Nanobody design against a DUF3223 domain-containing protein from Roseobacter sp.

Target sequence: MARKIPVTVGGIEYESKKDAIEHFKKMLNRYDIGDRVSAGDQAELHELVKRHPEAEARIGTGVESFSVRDGDFGTQCFSITRLDGTTQNFSFRACI

Starting nanobody: EVQLVESGGGLVQPGGSLRLSCAASGFTISDYFMAWFRQAPGKEREGVSGILIDDGSTYYADSVKGRFTISSDNAKNTVYLQMNSLRPEDTAVYYCARLLDDGIDSLTADDFAYWGKGTLVTVSS

Predicted complex (target, then binder):
């Protein structure tokens, strides 16, 4: 029997990695490619991206906003627009 | 320990064909989404093709669709990439990769935890 390991993102605790993944998967699926992420969801994503193993590289000059852009293989993914205007896709799963 | 070993790269003329192999050990390929990525000099690593062997689903980048075919041999625990009608822009190091988790709804190279060392494909006249 696999042991569940809780995940905390920005003060919100999920009982398992699977629960956190489902939350952000549902969040992503509310958007289409090209959409800007809502203000409430951006706050959650800002806390999430800090958990990325390479958070400094992903954030770069700083986060201006979040959007949804093209991923690989015809998928979509979350993306950072940095303060210097550059963009950076990131995996929400890698943050969990 | 998970290991992925690519082979089959080489020098080929435009219009030619190559078949790449990715021999996997330490896990069963049919349980995971397996993919090929490539990286050309000075460019970012990009997804080429993927396969979810359990249900037979295959995925291709637009730039290779119709020319490349991903397949597997479960008995040999090996994934293949048949590359036909090769072009100079296909020149790259090709990497085999295994998805970290089981979701394929949002994929970047970030989502793959295990990578081979790569095999070089050069398409030049």
């Amino acid at each position: 029997m696999a042991r569940k390991i809780p995940v905390t993102v920005g003060g919100i605790e999920y009982e398992s990695k699977k629960d956190a993944i489902e939350h952000f998967k549902k969040m992503l699926n509310r958007y289409d490619i090209g959409d800007r992420v809502s203000a409430g969801d951006q706050a959650e994503l800002h806390e999430l991206v800090k958990r990325h193993p390479e958070a400094e590289a992903r954030i770069g000059t700083g986060v201006e906003s979040f959007s949804v852009r093209d991923g690989d293989f015809g998928t979509q993914c979350f993306s950072i627009t940095r303060l210097d205007g550059t963009t950076q896709n990131f995996s929400f799963r890698a943050c969990i | 320990e998970v290991q992925l070993v690519e082979s089959g790269g080489g020098l080929v003329q435009p219009g030619g064909s190559l078949r790449l192999s990715c021999a996997a050990s330490g896990f069963t390929i049919s349980d995971y989404f397996m993919a090929w990525f490539r990286q050309a000099p000075g460019k970012e690593r990009e997804g080429v093709s993927g396969i979810l062997i359990d249900d037979g689903s295959t995925y291709y980048a637009d730039s290779v669709k119709g020319r490349f075919t991903i397949s597997s041999d479960n008995a040999k625990n090996t994934v293949y990439l048949q590359m036909n009608s090769l072009r100079p822009e296909d020149t790259a190091v090709y990497y085999c990769a295994r998805l970290l988790d089981d979701g394929i709804d949002s994929l970047t190279a970030d989502d793959f935890a295990y990578w081979g060392k790569g095999t070089l494909v050069t398409v030049s006249s």

The site on the target includes a loop bearing F73 and G74, strand residues D72, T75, Q76 and C77, loop residues H52 and S91, and the positively charged helix residues K25, R58 and R93. The starting binder gathers side chains from its framework and all three CDR loops around target F73, and lays CDR3 across the rest of the site.

All structures and binding effects here come from computation, not measurement. Numbering runs sequentially along each chain, without an antibody scheme. Each step makes replacements in the parent, meaning the best design so far, and is compared with it.

1. Binder G50 in CDR2 only grazes target F73, and G103 in CDR3 only grazes target R93. Does predicted binding survive G50S and G103E intact? Yes, and it improves, so this variant becomes the parent. S50 rests against F73, while E103 lies along R93 and forms salt bridges with it and target K25. Binder Y59 also gains contact with target G74, and binder D105 a salt bridge to K25. Filling space beside the ring and offering an acid to basic residues could both help, but their shares cannot be separated.

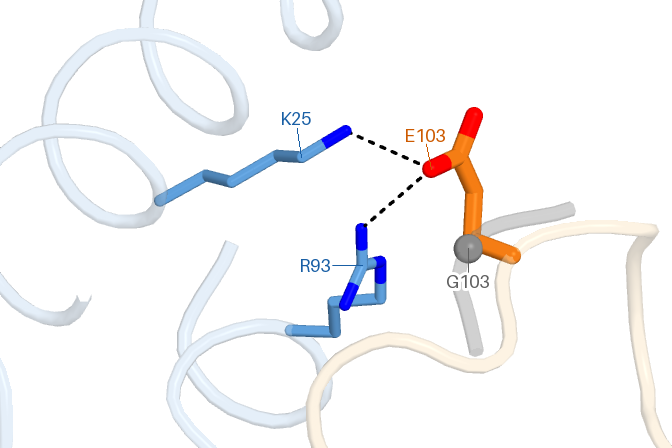
G103E is shown with target K25 and R93, with the old side chain in gray, the new one in orange and target residues in blue, as in all the close-ups. Throughout, dashed lines are the polar contacts of just the one model drawn; some don't hold up in repeat predictions, and the text doesn't count them.

2. Binder S50 touches target F73, Y59 covers F73 and G74 and hydrogen-bonds to the G74 backbone, and D105 pairs with target K25 and R93. Do S50P, Y59F and D105S give the target a stronger predicted partner than the parent? No, a far weaker one, with no reliable placement on the target. Proline may distort the strand, phenylalanine lacks tyrosine's hydroxyl, and serine is short and uncharged. Any of these could be responsible.

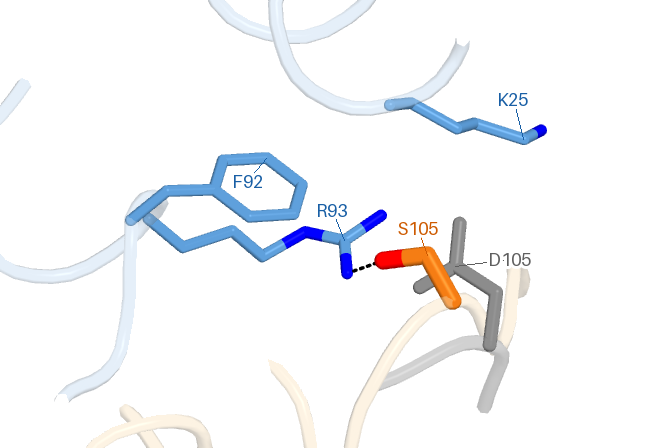
D105S is shown with target K25, F92 and R93.

3. In CDR3, binder S106 hydrogen-bonds to the backbone of target Q76, while D110 touches target S91, bonds to H52 and forms a salt bridge with R58. Is the variant with S106D and D110G worth pursuing for binding? No, it is predicted to bind far worse, and its position is uncertain. Glycine removes the acid facing R58, and aspartate may fit poorly where a small hydroxyl meets the backbone.

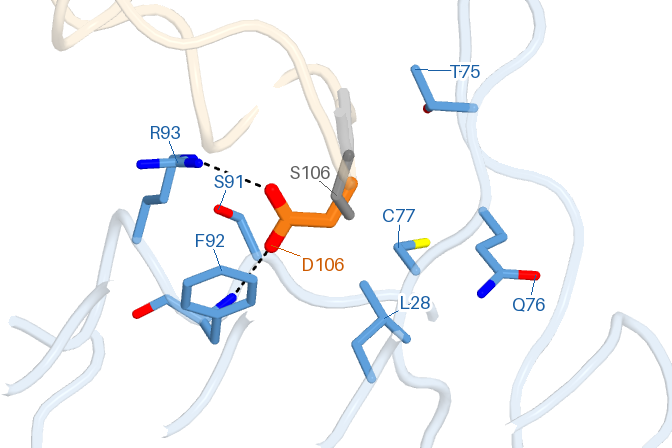
S106D is shown with target residues including Q76, C77 and R93.

4. Binder F33 in CDR1 and Y59 in CDR2 both lie against target F73, with Y59 also touching G74 and bonding to its backbone. Does modelled binding come through F33Y and Y59H intact? No, it weakens. H59 keeps the contacts tyrosine made, but Y33 hardly reaches F73. Looser packing around that ring is a plausible cause, although histidine may also make the same contacts less well.

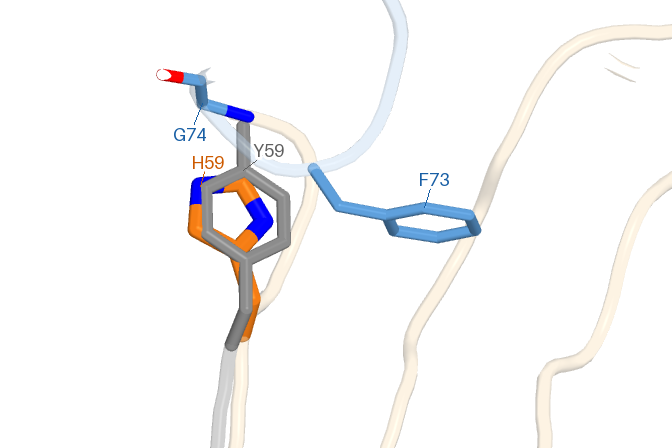
Y59H is shown with target F73 and G74.

5. Binder S106 bonds to the target Q76 backbone. Its neighbor L107 nestles against target F73 and T75 and uses its own backbone to hydrogen-bond with D72 and T75. Is the target expected to find a stronger partner with S106D and L107P? No, a much weaker one, lacking any dependable bound arrangement. Proline has no backbone NH to donate and could disrupt this pairing, though S106D was also present in the setback at step 3.

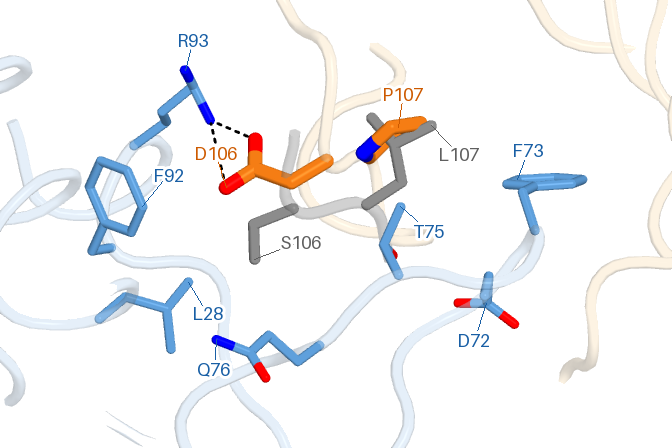
L107P and S106D are shown with target residues including D72, F73, T75 and Q76.

6. Binder F33 lies against target F73, and D105 forms salt bridges with target K25 and R93. Do the predictions make the F33R and D105S variant worth pursuing? No, it binds far worse in the model, which cannot place it with confidence. Arginine brings charge into a nonpolar cluster, while serine shortens the side chain facing K25. D105S recurs from step 2, but again it is not tested alone.

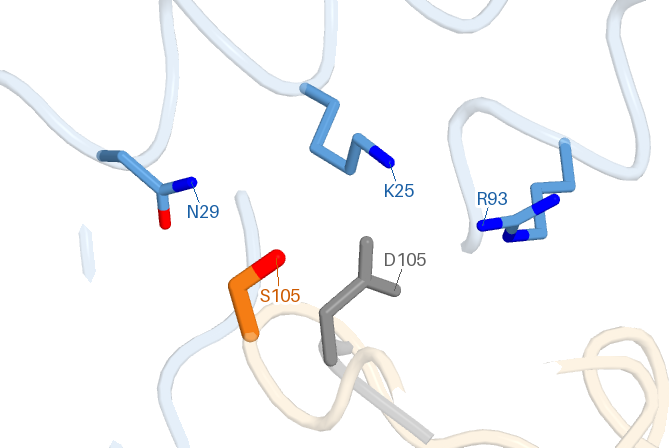
D105S is shown with target K25, N29 and R93.

7. The CDR3 residues L107 and F112 both press on target F73, and L107 also meets target D72 and T75. Does computed binding survive L107Y and F112D? No, it falls sharply, and no trustworthy complex emerges. Tyrosine may be too bulky for leucine's place, and aspartate puts a charge where an aromatic ring helped enclose F73.

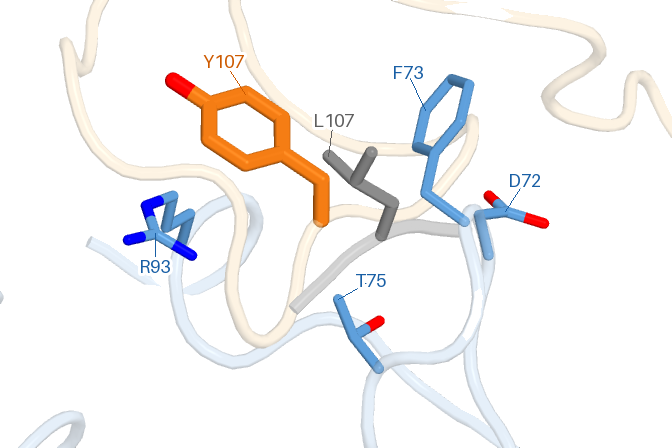
L107Y is shown with target D72, F73, T75 and R93.

8. In CDR3, I104 brushes target T75, A109 brushes target D72, and D110 engages target H52, R58 and S91. Do I104L, A109P and D110E offer the target a stronger partner than the parent? Yes, a stronger one by prediction, and it becomes the new parent. L104 and P109 remain marginal contacts. E110 keeps the aspartate's interactions and adds a hydrogen bond to the S91 backbone. The longer acid may reach better, and proline may steady the loop, but neither is isolated here.

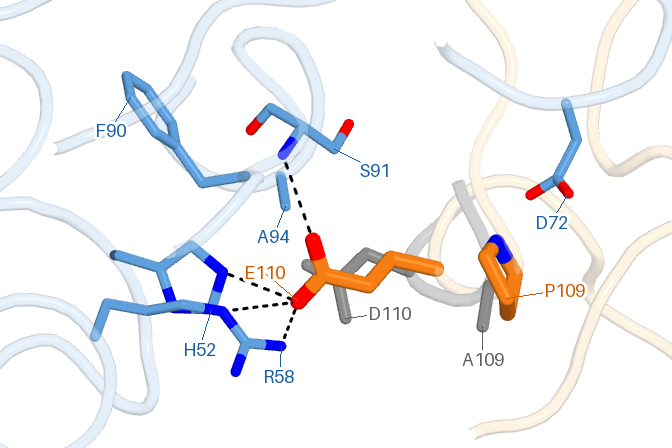
D110E and A109P are shown with target residues including H52, R58, D72 and S91.

9. Binder D55 in CDR2 has no lasting contact with the target, while D105 now lies against target K25 and forms a salt bridge with it. Is the D55E and D105N variant worth pursuing? Yes, it is predicted to bind better, and both replacements carry forward. E55 still makes no consistent contact, and N105 stays against K25 without the charge pairing. Contacts around target R93 shift: binder D101 gains a salt bridge, D111 moves against it, and E103 trades its salt bridge for a hydrogen bond involving backbone. This rearrangement may explain the gain. A charge at 105 appears dispensable, so any harm from serine there may reflect its smaller size.

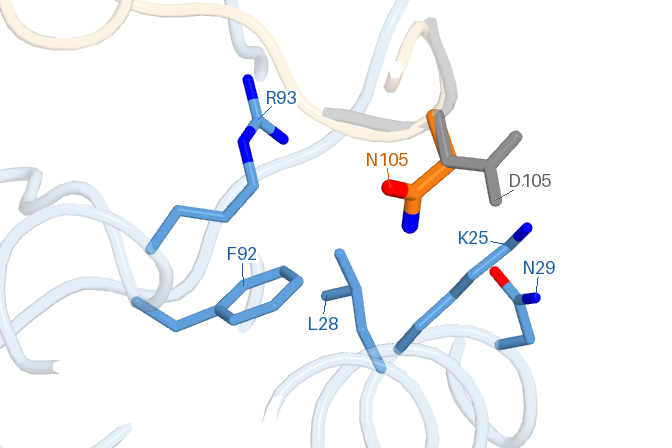
D105N is shown with target residues including K25, N29 and R93.

10. Binder D101 and D111 in CDR3 both form salt bridges with target R93, and D111 also hydrogen-bonds to target S91. Does predicted binding stay intact with D101W and D111E? No, it weakens greatly, leaving the binder's placement in doubt. Tryptophan swaps an acid for a large ring, and glutamate keeps the charge but may carry it too far for the S91 and R93 contacts.

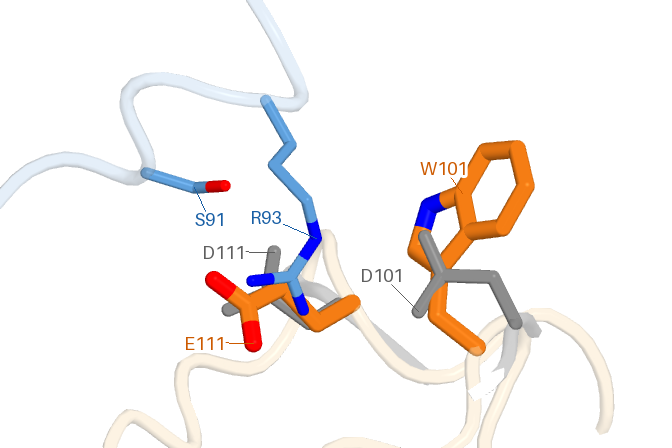
D111E and D101W are shown with target S91 and R93, with the variant laid onto the earlier design's pose.

11. Binder E110 forms a salt bridge with target R58 and hydrogen-bonds to H52 and the S91 backbone, though it also sits near the like-charged target E54. Does E110N give the target a stronger modelled partner? No, a far weaker one, with no settled binding position. This lone replacement implicates position 110 directly. Aspartate, which is about the size of asparagine, was accommodated earlier, so losing the negative charge probably matters more than losing length, and outweighs any relief from E54.

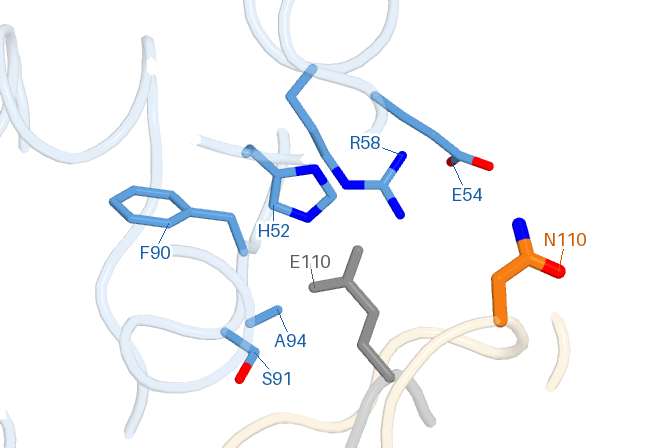
E110N is shown with target residues including H52, E54, R58 and S91, with the variant laid onto the earlier design's pose.

12. Binder A35 in CDR1 sits against target F73, while in CDR3, L104 skims target T75 and T108 rests on target C77. Is a variant with A35F, L104Y and T108R worth taking further? No, its computed binding is far worse, and it cannot be positioned reliably. All three side chains grow, so crowding is plausible, and arginine also adds positive charge to a loop facing a basic surface.

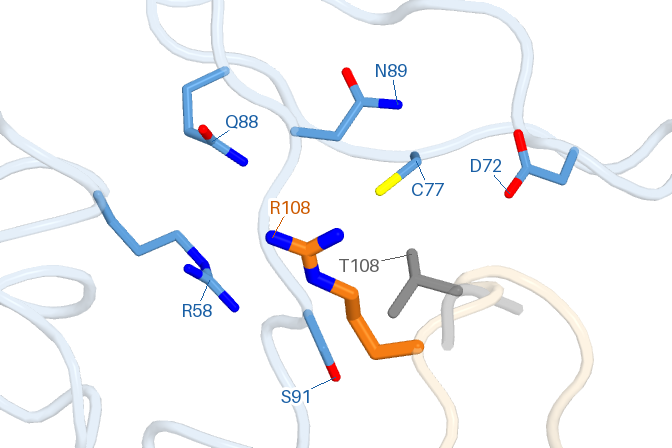
T108R is shown with target residues including R58, C77, N89 and S91.

13. Binder S106 now hydrogen-bonds with target R93 as well as the Q76 backbone, and L107 still meets target D72, F73 and T75. Is binding predicted to survive S106N and L107R? No, it drops steeply, and the model finds no convincing fit. Asparagine may crowd serine's place, while arginine puts a long, charged side chain into leucine's nonpolar seat.

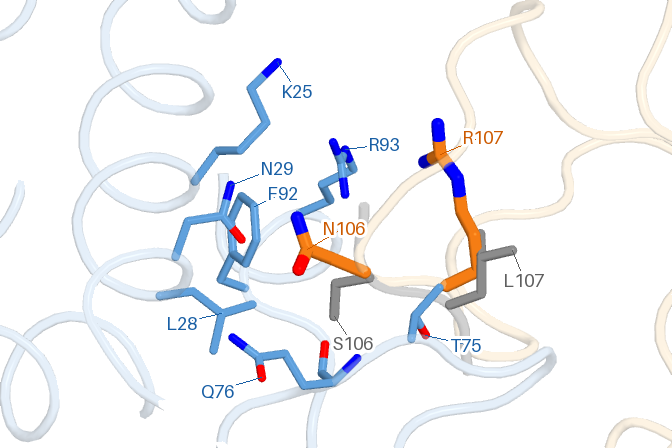
S106N and L107R are shown with target residues including T75, Q76 and R93.

14. Binder Y59 covers target F73 and G74, L104 has only a glancing contact with target T75, and S106 bonds to target Q76 and R93. Would Y59T, L104K and S106E make a stronger partner than the parent? No, the prediction is for a much weaker one whose orientation is unresolved. Threonine gives up tyrosine's ring and reach, lysine adds positive charge, and glutamate is yet another larger residue at 106. The cause cannot be narrowed to one of them.

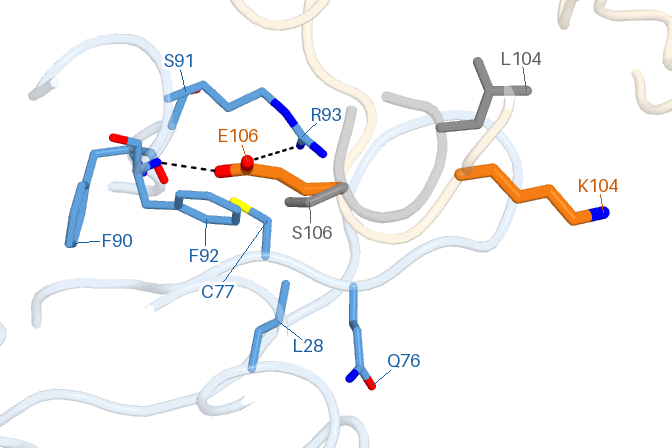
S106E and L104K are shown with target residues including Q76, S91 and R93.

15. Binder T108 in CDR3 rests against target C77. Is the T108S variant worth pursuing for binding? No, it is expected to bind far worse, with no dependable placement. Serine keeps the hydroxyl and lacks only a methyl group. That suggests nonpolar contact with C77, or the shape a branched side chain gives the loop, matters here.

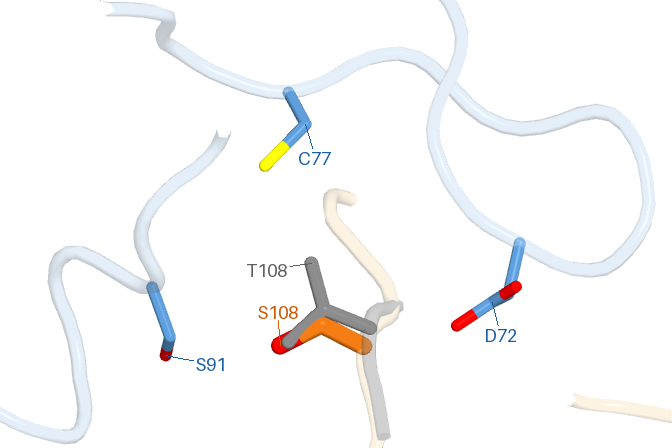
T108S is shown with target D72, C77 and S91.

16. Binder L99 in CDR3 makes only slight contact with target R93, while L107 fits against target F73 and T75. Does modelled binding hold up under L99W and L107F? No, it weakens severely, and the bound arrangement is unclear. Both replacements stay hydrophobic, so size or shape is the likelier problem. Either ring could disturb the way CDR3 folds against the target.

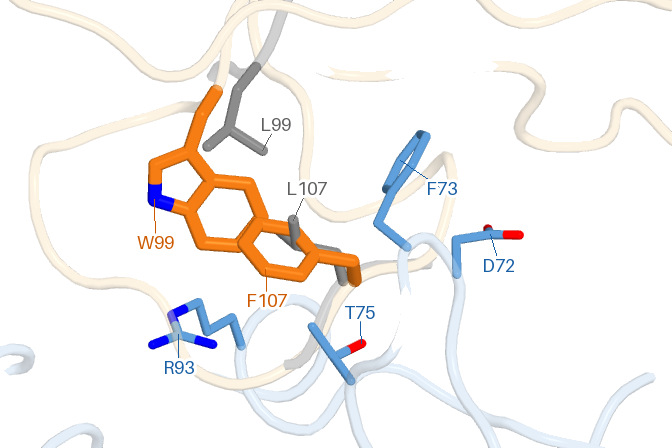
L107F and L99W are shown with target D72, F73, T75 and R93.

17. Binder T108 still lies against target C77. Does T108I give the target a stronger partner than the parent? Yes, a stronger one in the prediction, and the replacement is kept. I108 retains C77 and extends its contact to target N89, F90 and S91. Together with the serine result, and consistent with the arginine variant, this suggests that the position suits a branched, nonpolar side chain and has no need for the hydroxyl.

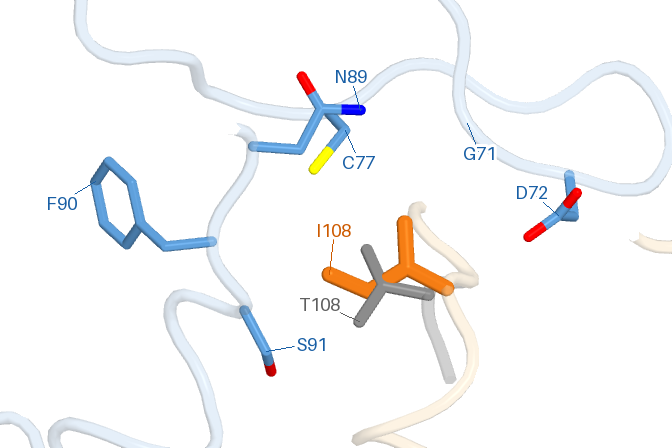
T108I is shown with target residues including C77, N89, F90 and S91.

The best design overall is the one from step 17, carrying G50S, D55E, G103E, I104L, D105N, T108I, A109P and D110E. It is predicted to bind far better than the starting nanobody, and its interface is modelled with confidence.

Final nanobody: EVQLVESGGGLVQPGGSLRLSCAASGFTISDYFMAWFRQAPGKEREGVSSILIDEGSTYYADSVKGRFTISSDNAKNTVYLQMNSLRPEDTAVYYCARLLDDELNSLIPEDFAYWGKGTLVTVSS

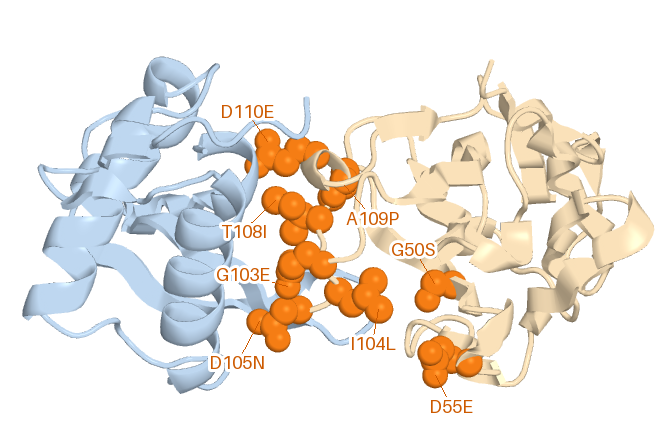
The whole final complex is shown with the target in pale blue, the binder in pale orange and the side chains that differ from the start as orange spheres.

What, then, does this target want from a binder? The predictions favor a close, largely nonpolar enclosure for target F73, built from aromatic binder residues F33, F37, Y59 and F112, small A35 and S50, and aliphatic L107. They also favor keeping the hydrogen bonds along target D72 to Q76, made by the backbones of binder G47 and L107 and by Y59 and S106.

The clearest preferences, each tested by single replacements, are for a branched hydrophobic residue at binder 108, against target C77 and N89 to S91, and an acid at binder 110, facing target H52 and R58. The favored design also surrounds target R93 with the acids D101, E103 and D111, while neutral N105 suffices beside target K25.

The predictions argue against shrinking 108 to serine or removing the charge at 110. More tentatively, because these replacements came in groups, they discourage enlarging S106, exchanging L107 for proline, arginine or an aromatic residue, disturbing the aspartates at 101 and 111, and bringing charge or extra bulk into the cluster around target F73.